# Shaping a nanobody against a phosphopantetheinyl transferase

The target is a 4'-phosphopantetheinyl transferase family protein from Micrococcaceae, or possibly one domain of it: MTIVHWAVAAPPDEAELALLTAAELRRLSRLRMTGDRARFATATVLTKRAVAAELGIEPRSVELDRRCEHCGADHGRPRVPGSGLHLSIAHAGDVAGVAITRAGRIGLDVEPEAGGGVRDVAAQLLGDGERAATPADLLRYWVRKEALVKATGDGIGIGLRDVVVSAPQEPPRLISYLGRHLRARTVDLACRAGYLASVAVLTDHEVLVREEWSTR

The starting binder is a 121-residue nanobody: QVQLQESGGGLVQAGGSLRLSCAASGRIYRINSMGWYRQAPGKERELVATISILGRKDYADSVRGRFTIARDNAKNTVYLQMNSLNPEDTAVYYCNAQVKYRALDYELDYWGQGTQVTVSS

Predicted structure:
Amino acid sequence: MTIVHWAVAAPPDEAELALLTAAELRRLSRLRMTGDRARFATATVLTKRAVAAELGIEPRSVELDRRCEHCGADHGRPRVPGSGLHLSIAHAGDVAGVAITRAGRIGLDVEPEAGGGVRDVAAQLLGDGERAATPADLLRYWVRKEALVKATGDGIGIGLRDVVVSAPQEPPRLISYLGRHLRARTVDLACRAGYLASVAVLTDHEVLVREEWSTR
Amino acid sequence: QVQLQESGGGLVQAGGSLRLSCAASGRIYRINSMGWYRQAPGKERELVATISILGRKDYADSVRGRFTIARDNAKNTVYLQMNSLNPEDTAVYYCNAQVKYRALDYELDYWGQGTQVTVSS
Repeated sequence: MTIVHWAVAAPPDEAELALLTAAELRRLSRLRMTGDRARFATATVLTKRAVAAELGIEPRSVELDRRCEHCGADHGRPRVPGSGLHLSIAHAGDVAGVAITRAGRIGLDVEPEAGGGVRDVAAQLLGDGERAATPADLLRYWVRKEALVKATGDGIGIGLRDVVVSAPQEPPRLISYLGRHLRARTVDLACRAGYLASVAVLTDHEVLVREEWSTR
Repeated sequence: QVQLQESGGGLVQAGGSLRLSCAASGRIYRINSMGWYRQAPGKERELVATISILGRKDYADSVRGRFTIARDNAKNTVYLQMNSLNPEDTAVYYCNAQVKYRALDYELDYWGQGTQVTVSS
């Protein structure tokens, strides 16, 4: 079972602040934009609650390892070492999400349909056989490919053109990854109206995905 | 390595305008976010505005409606149009870019050396 938890980003209340470590509180205090603070706090609380549910422990006992695997600085993907859990966090606009599974490495991406700009990256996005009729088609390619690349952890600098996926109107499928076969499953997510989202899991098994919305 | 070069700072009278530019150069795979921070004497550095690769913009409340951020993805360049400047906007302005090292969920921050903006009354 793969679960994607969503929440509306909101300023944290006292109970939510109690779940943050000293390091997380310091990072929160350094964020100047209200939207950035809301997204960080919401995503962190959501992740701790999701991990706590999977491990059968209290949310305040969850410790997320955010160290970068390459440089050691505190900007890496969140992990829970030794748990067997794979995580991916995404947020955009007024939503935050965490995808959690035991099935393999996972990548989550979400973007609002409004805001524009996706046409500006079309040349770096579409491979030779991929066609997009609308900005929404382009954004569907973007979130599917971003989720896949987040799952693998490869560098995006070689271009999303080389991550070839099925057309937006077709069931999501990875066709070719950097010119090779990769065992992966992709799923389009509902999230909420006005957003496109996708999750990818590095596995050759069927992936059953459940989306859940947190009330807080 | 990635380097950020700011330009466009200077001295301007209250009510005036300035346009800051910042170009990123080097081996750049992807820049997820570009933005501007500022630091006035005796104060902490604060975020002014950000723009994502997909064009999503966020502004500090103190500059909303007066400053406009824009980005040219082909040139890896971010701009800050500053209108209706007042003396409280006087600060060193720093360009920031959040560059993904690989397709991991983390970004590396790169900073410019800063450009002085001085608004006289």

Residues are numbered sequentially along each chain, not by an antibody scheme. The structures and binding outcomes described here are computer predictions, not measurements.

At the starting site, the binder's CDR1 and CDR2 loops meet a target helix bearing Trp142 and Glu146. CDR3 reaches across target loops around Gly153 and His75. Each design is made from the best one so far, called the incumbent, and only an improvement is carried forward.

## The CDR3 loop and its neighbours

The first design changes binder Ala103 to Lys, and its predicted interface is worse than the incumbent's. The alanine rests against target Val149 and Gly153, with a backbone hydrogen bond to Asp154. With lysine, no reliable binding pose emerges, suggesting that a long, charged side chain fits poorly here.

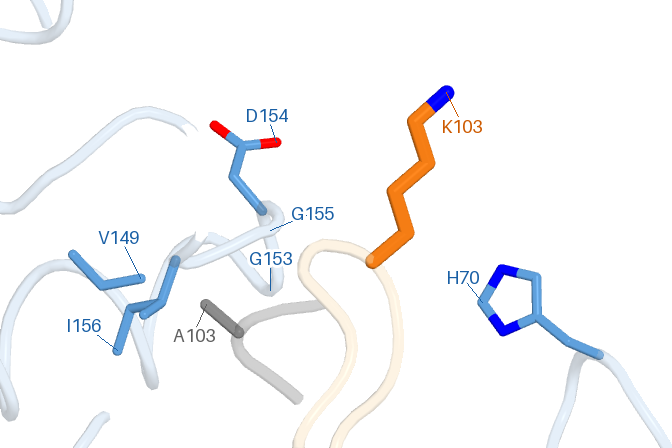
Ala103 to Lys is overlaid on the earlier pose near target Val149, Gly153 and Asp154, with the old side chain gray, the new one orange and target residues blue. Each close-up shows one of several predicted models, with close polar atoms joined by dashes; the discussion ignores those that don't recur across predictions.

For this binder, combining Tyr29 to Phe, Leu54 to Trp and Asp105 to Met is predicted to hinder binding. Leu54 nestles among target Glu111, Val118 and Trp142, Asp105 touches target Arg77, and Tyr29 has no consistent partner. The variant cannot be placed confidently. Tryptophan may be too bulky, but the edits cannot be separated.

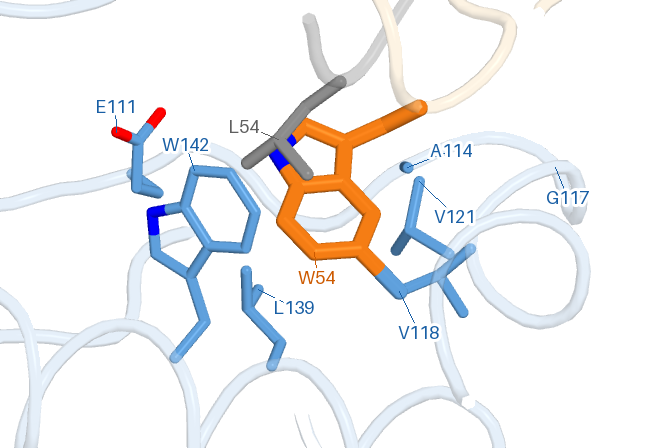
Leu54 to Trp is shown with target Glu111, Val118 and Trp142.

According to the model, Leu108 to Asp in CDR3 likely enhances binding. The leucine makes no lasting contact, whereas the aspartate grazes target Arg27 and His75, and binder Arg102 gains a hydrogen bond to target His70. A negative charge plausibly suits the nearby arginine. This design becomes the incumbent.

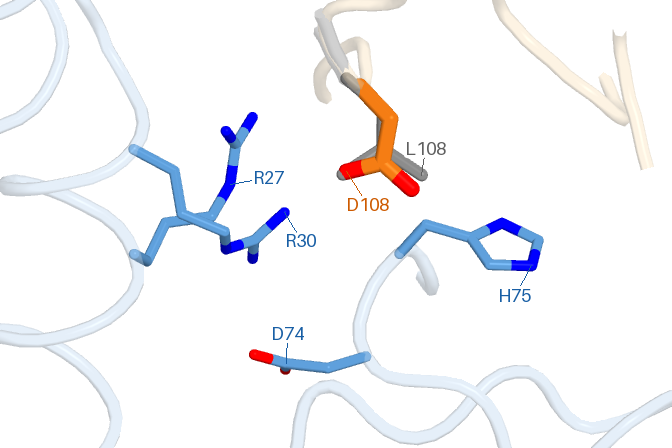
Leu108 to Asp is shown beside target Arg27 and His75, with the old binder overlaid on the new pose.

Should the binder carry Ala103 to Gly and Glu107 to Pro, its affinity is expected to fall. Glycine only brushes target Lys150, giving up alanine's packing on Val149 and its backbone bond to target Asp154. Proline leans on target Leu31 but lacks the backbone hydrogen bond from Glu107 to target Arg27. Either loss could matter.

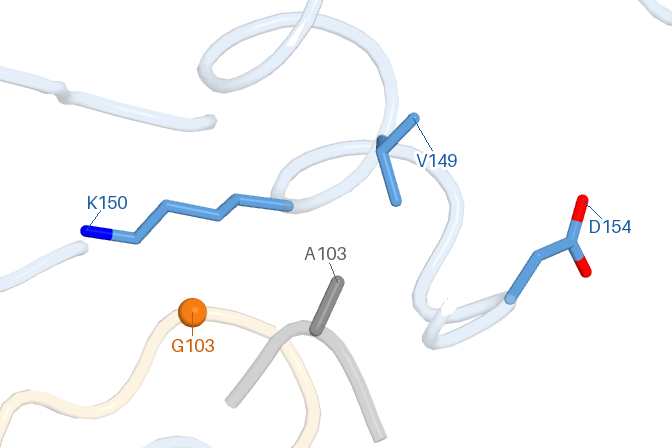
Ala103 to Gly is shown with target Val149, Lys150 and Asp154.

With Tyr29 to Arg, Ile53 to Leu and Tyr106 to Leu, modelled binding drops sharply. In the incumbent, Tyr29 lies against target Val149, Gly155 and Ile158, Ile53 against target Trp142, and Tyr106 against target Arg27, Arg66 and His75. The variant has no dependable pose. Putting a charge on Tyr29's nonpolar patch is one possible cause.

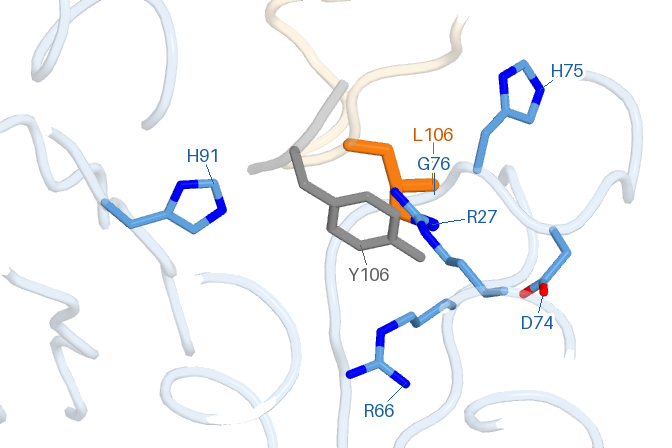
Tyr106 to Leu is shown with target Arg27, Arg66 and His75.

Ile28 to Pro, Tyr101 to Glu and Arg102 to Ile together give a poorer predicted interface than the incumbent's. Position 28 loses its faint contact with target Ile156, and position 101 leaves target His75. Ile102 still meets target Gly155, but its side chain cannot replace arginine's hydrogen bond to target His70.

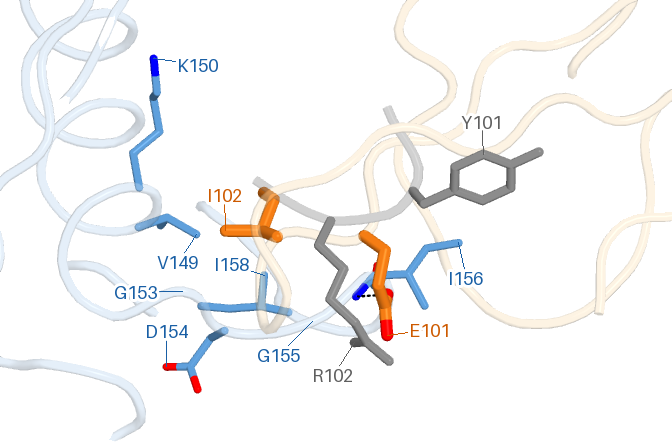
Arg102 to Ile and Tyr101 to Glu are shown with target Val149, Gly155 and Ile156.

Pairing Arg56 to Tyr with Ala103 to Gly is predicted to hinder binding. In CDR2, Arg56 forms a salt bridge with target Glu111 and lies along Pro112 and Gly115. The uncharged tyrosine only skims that loop. Gly103 again gives up alanine's contacts, so the lost salt bridge may be only part of the explanation.

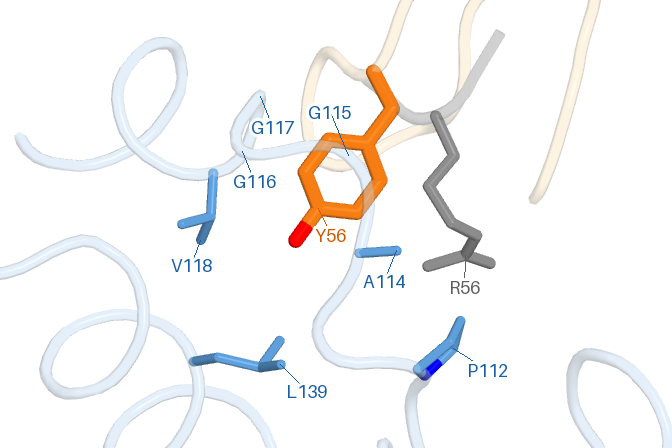
Arg56 to Tyr is shown with target Pro112, Ala114 and Gly115.

## Around target His75 and Arg66

The model indicates that Asp58 to Tyr with Leu104 to Ser likely enhances binding. Neither residue at position 58 holds a contact. Ser104 keeps leucine's packing on target His75 and Gly76 and adds hydrogen bonds to their backbone, while binder Asp105 reaches target Arg66. A smaller residue may let CDR3 settle closer, although neither edit is tested alone. Both enter the incumbent.

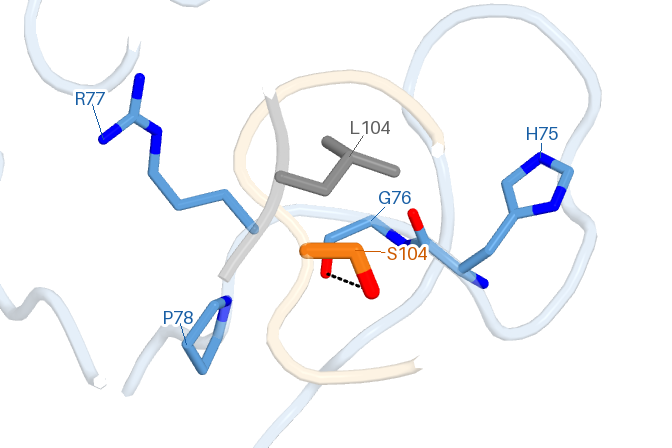
Leu104 to Ser is shown with target His75, Gly76 and Arg77.

If the binder takes Arg102 to Asp and Tyr106 to Asp, its predicted affinity falls. Position 102 moves from target His70 to Gly76 and Arg77. Asp106 forms a salt bridge with target Arg66 but loses the ring's packing on Arg66 and Asp74. The pose shifts and binder Ser104 lets go of target His75, so the new charge pair apparently does not repay the disruption.

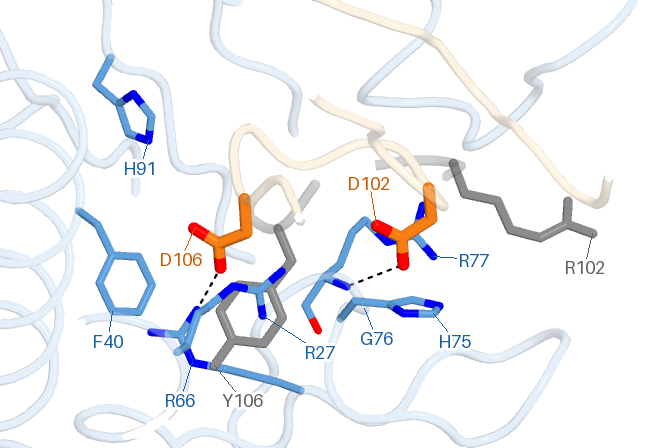
Tyr106 to Asp and Arg102 to Asp are shown with target Arg27, Phe40, Arg66 and Arg77.

With Ile53 to Arg and Ser104 to Pro, computed binding drops steeply. No credible pose remains to preserve Ile53's contact with target Trp142 or Ser104's bonds to target His75 and Gly76. Arginine brings charge to a hydrophobic contact and proline constrains the backbone, and either could be responsible.

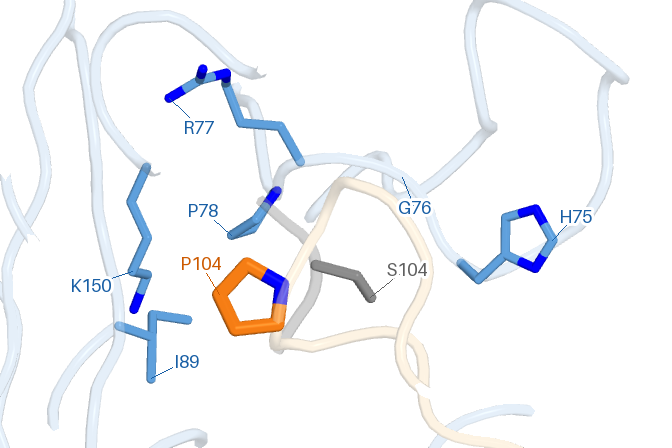
Ser104 to Pro is overlaid on the earlier pose near target His75, Gly76 and Arg77.

Ser104 to Gly alone yields a predicted interface about equal to the incumbent's. Glycine only lightly touches target His75 through Pro78 and lacks serine's hydrogen bonds. Those bonds therefore seem dispensable, and small size may matter more. Serine stays.

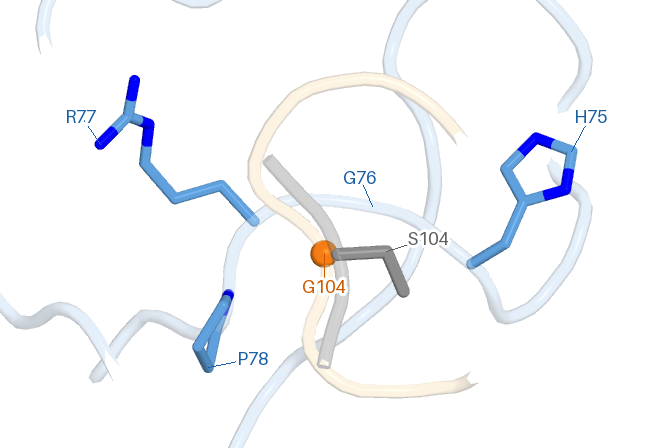
Ser104 to Gly is shown with target His75, Gly76, Arg77 and Pro78.

For this binder, Ile53 to Leu with Asp105 to Trp is expected to hinder binding. Leu53 still meets target Trp142. Asp105, however, pairs with target Arg66 and touches Ile89, whereas tryptophan lies against target Cys68, His70, His75 and Gly76. The added packing may not compensate for the lost salt bridge.

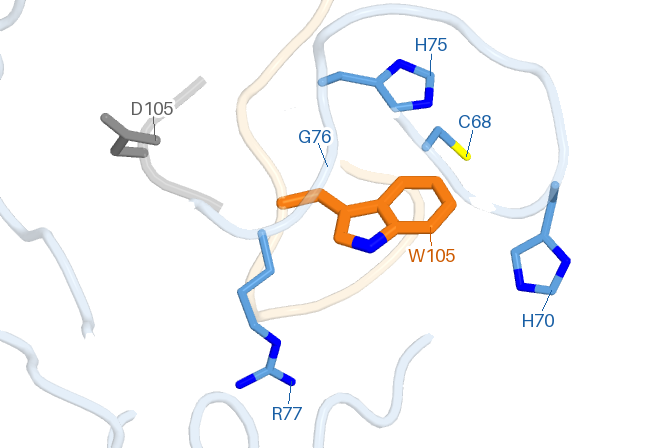
Asp105 to Trp is shown with target Cys68, His70 and His75, with the old binder overlaid on the new pose.

## Contacts across the binding loops

By the model's account, Leu54 to Gln, Tyr101 to His and Tyr106 to His likely diminish binding greatly. The histidines make hydrogen bonds, His101 to target His75 and His106 to target Arg27 and Asp74, though position 106 loses target Arg66. Gln54 abandons leucine's packing on target Glu111 and Trp142 and its backbone bonds to Gly117 and Val118. Binder Ile53 also leaves target Trp142, pointing to a loosened CDR2 as a possible cause.

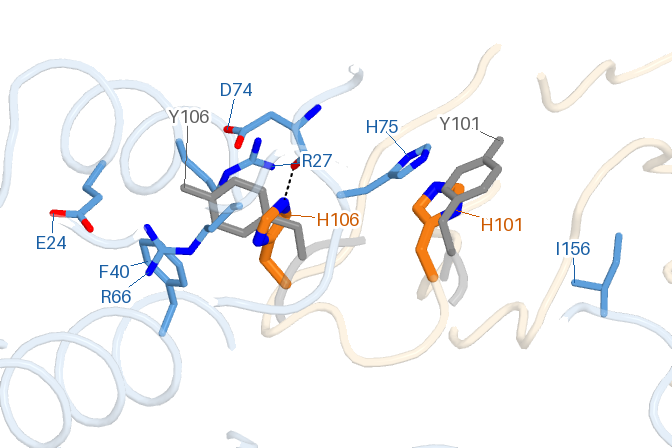
Tyr106 to His and Tyr101 to His are shown with target Arg27, Phe40, Asp74 and His75.

Should the binder carry Arg27 to Tyr, Ile28 to Thr and Tyr101 to Gln, its affinity is predicted to hold roughly steady. The two CDR1 positions make little or no contact before or after, and Gln101 rests on target His75 as tyrosine does. A ring thus seems unnecessary at position 101. The incumbent is retained.

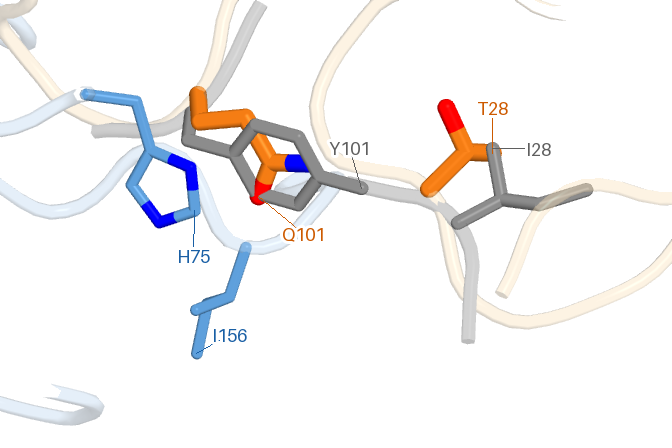
Tyr101 to Gln and Ile28 to Thr are shown with target His75 and Ile156.

With Arg102 to Asp alone, modelled binding drops. The shorter aspartate leaves target His70 and merely grazes Cys68, His75 and Gly76. Binder Ala103 and Ser104 lose packing too. In this version of the loop, aspartate seems to find no firm replacement for arginine's contact.

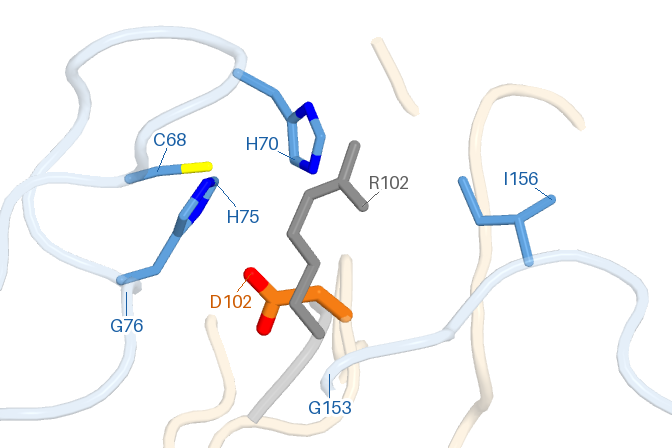
Arg102 to Asp is shown with target Cys68, His70, His75 and Gly76.

Tyr106 to Leu alone gives a predicted interface on a par with the incumbent's, and is not adopted. Leucine keeps the packing on target Arg27, Phe40, Arg66 and Asp74, losing only the hydrogen bond to Arg66. Filling this space appears to count for more than that bond. The earlier steep decline involving Leu106 probably depended on its companion edits.

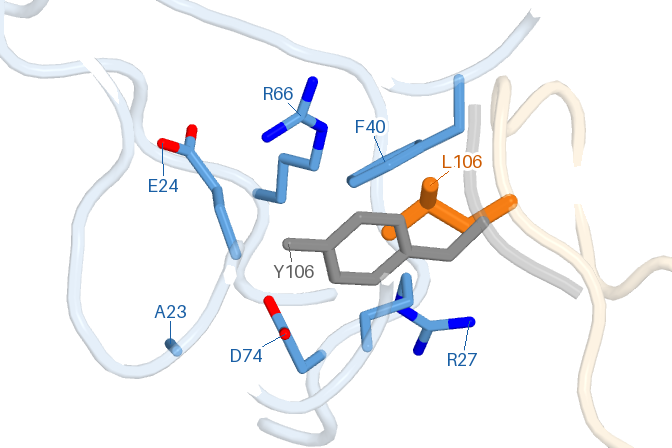
Tyr106 to Leu is shown with target Arg27, Phe40, Arg66 and Asp74.

Together, Arg102 to Asp, Tyr106 to Leu and Glu107 to Thr are predicted to help binding. Asp102 now sits against target Cys68 and Gly76 and bonds to the backbone of Glu69, despite their like charges. Leu106 stays on target Arg27, Phe40 and Arg66, and Thr107 preserves the backbone bond to target Arg27. In CDR1, binder Arg27 gains a hydrogen bond to target His70.

Neither Asp102 nor Leu106 improves the prediction alone, and Thr107 is never isolated, so the gain belongs to the combination. All three pass into the incumbent.

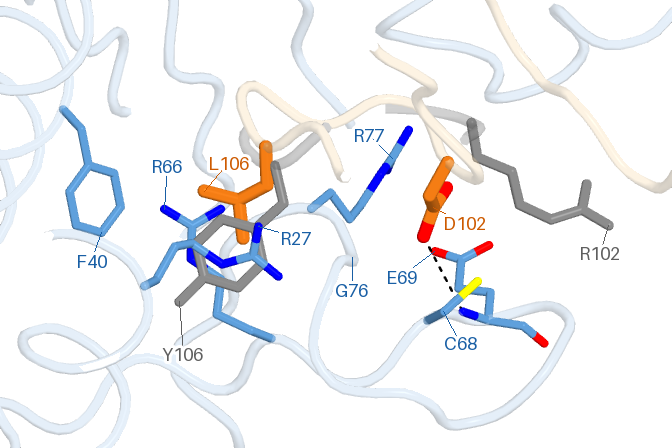
Tyr106 to Leu and Arg102 to Asp are shown with target Phe40, Arg66, Cys68 and Glu69.

According to the model, Leu54 to Tyr likely diminishes binding severely. Leucine fits among target Glu111, Leu139 and Trp142, with a backbone bond to Val118. Tyrosine keeps Trp142 but otherwise meets target Leu160 and the backbone of Ile156 and Ile158. The pose shifts, and binder Arg27 loses target His70. The larger ring probably cannot occupy leucine's niche.

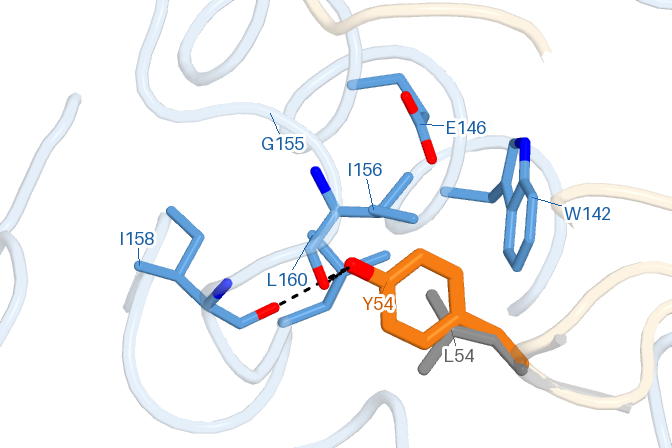
Leu54 to Tyr is shown with target Trp142, Ile156, Ile158 and Leu160, with the old binder overlaid on the new pose.

## What the target wants from a binder

The best design carries Asp58 to Tyr, Arg102 to Asp, Leu104 to Ser, Tyr106 to Leu, Glu107 to Thr and Leu108 to Asp. Its interface is confidently modelled, and its predicted binding is far better than that of the starting design.

Its sequence is: QVQLQESGGGLVQAGGSLRLSCAASGRIYRINSMGWYRQAPGKERELVATISILGRKYYADSVRGRFTIARDNAKNTVYLQMNSLNPEDTAVYYCNAQVKYDASDLTDDYWGQGTQVTVSS

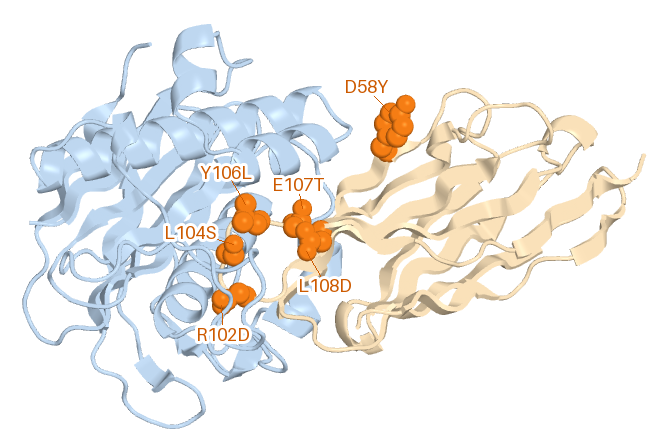
The whole final complex shows the target in pale blue, the binder in pale orange and the side chains that differ from the start as orange spheres.

The predictions favor aliphatic side chains at binder positions 53 and 54, against target Trp142. Leu54 has the clearest support, since every design replacing it with an aromatic or polar residue fares worse. Nearby, binder Tyr29 covers target Val149, while binder Arg30 and Arg56 supply positive partners for target Glu146 and Glu111.

In CDR3, they favor alanine at 103, a small residue such as serine or glycine at 104, and leucine or tyrosine at 106 against target Phe40. Binder Asp105, Asp108 and Asp109 pair with target Arg66, Arg27 and Arg32, respectively, although only Asp108 is supported by an isolated edit. Asp102 is favored only in company with Leu106 and Thr107.

The predictions argue against tyrosine at 54 and lysine at 103. Less directly, they discourage glycine at 103, proline at 104, new charges at 29 or 53, and giving up the salt bridges at 56 and 105. Extra hydrogen bonds seem a poor trade when they come at the cost of close packing elsewhere.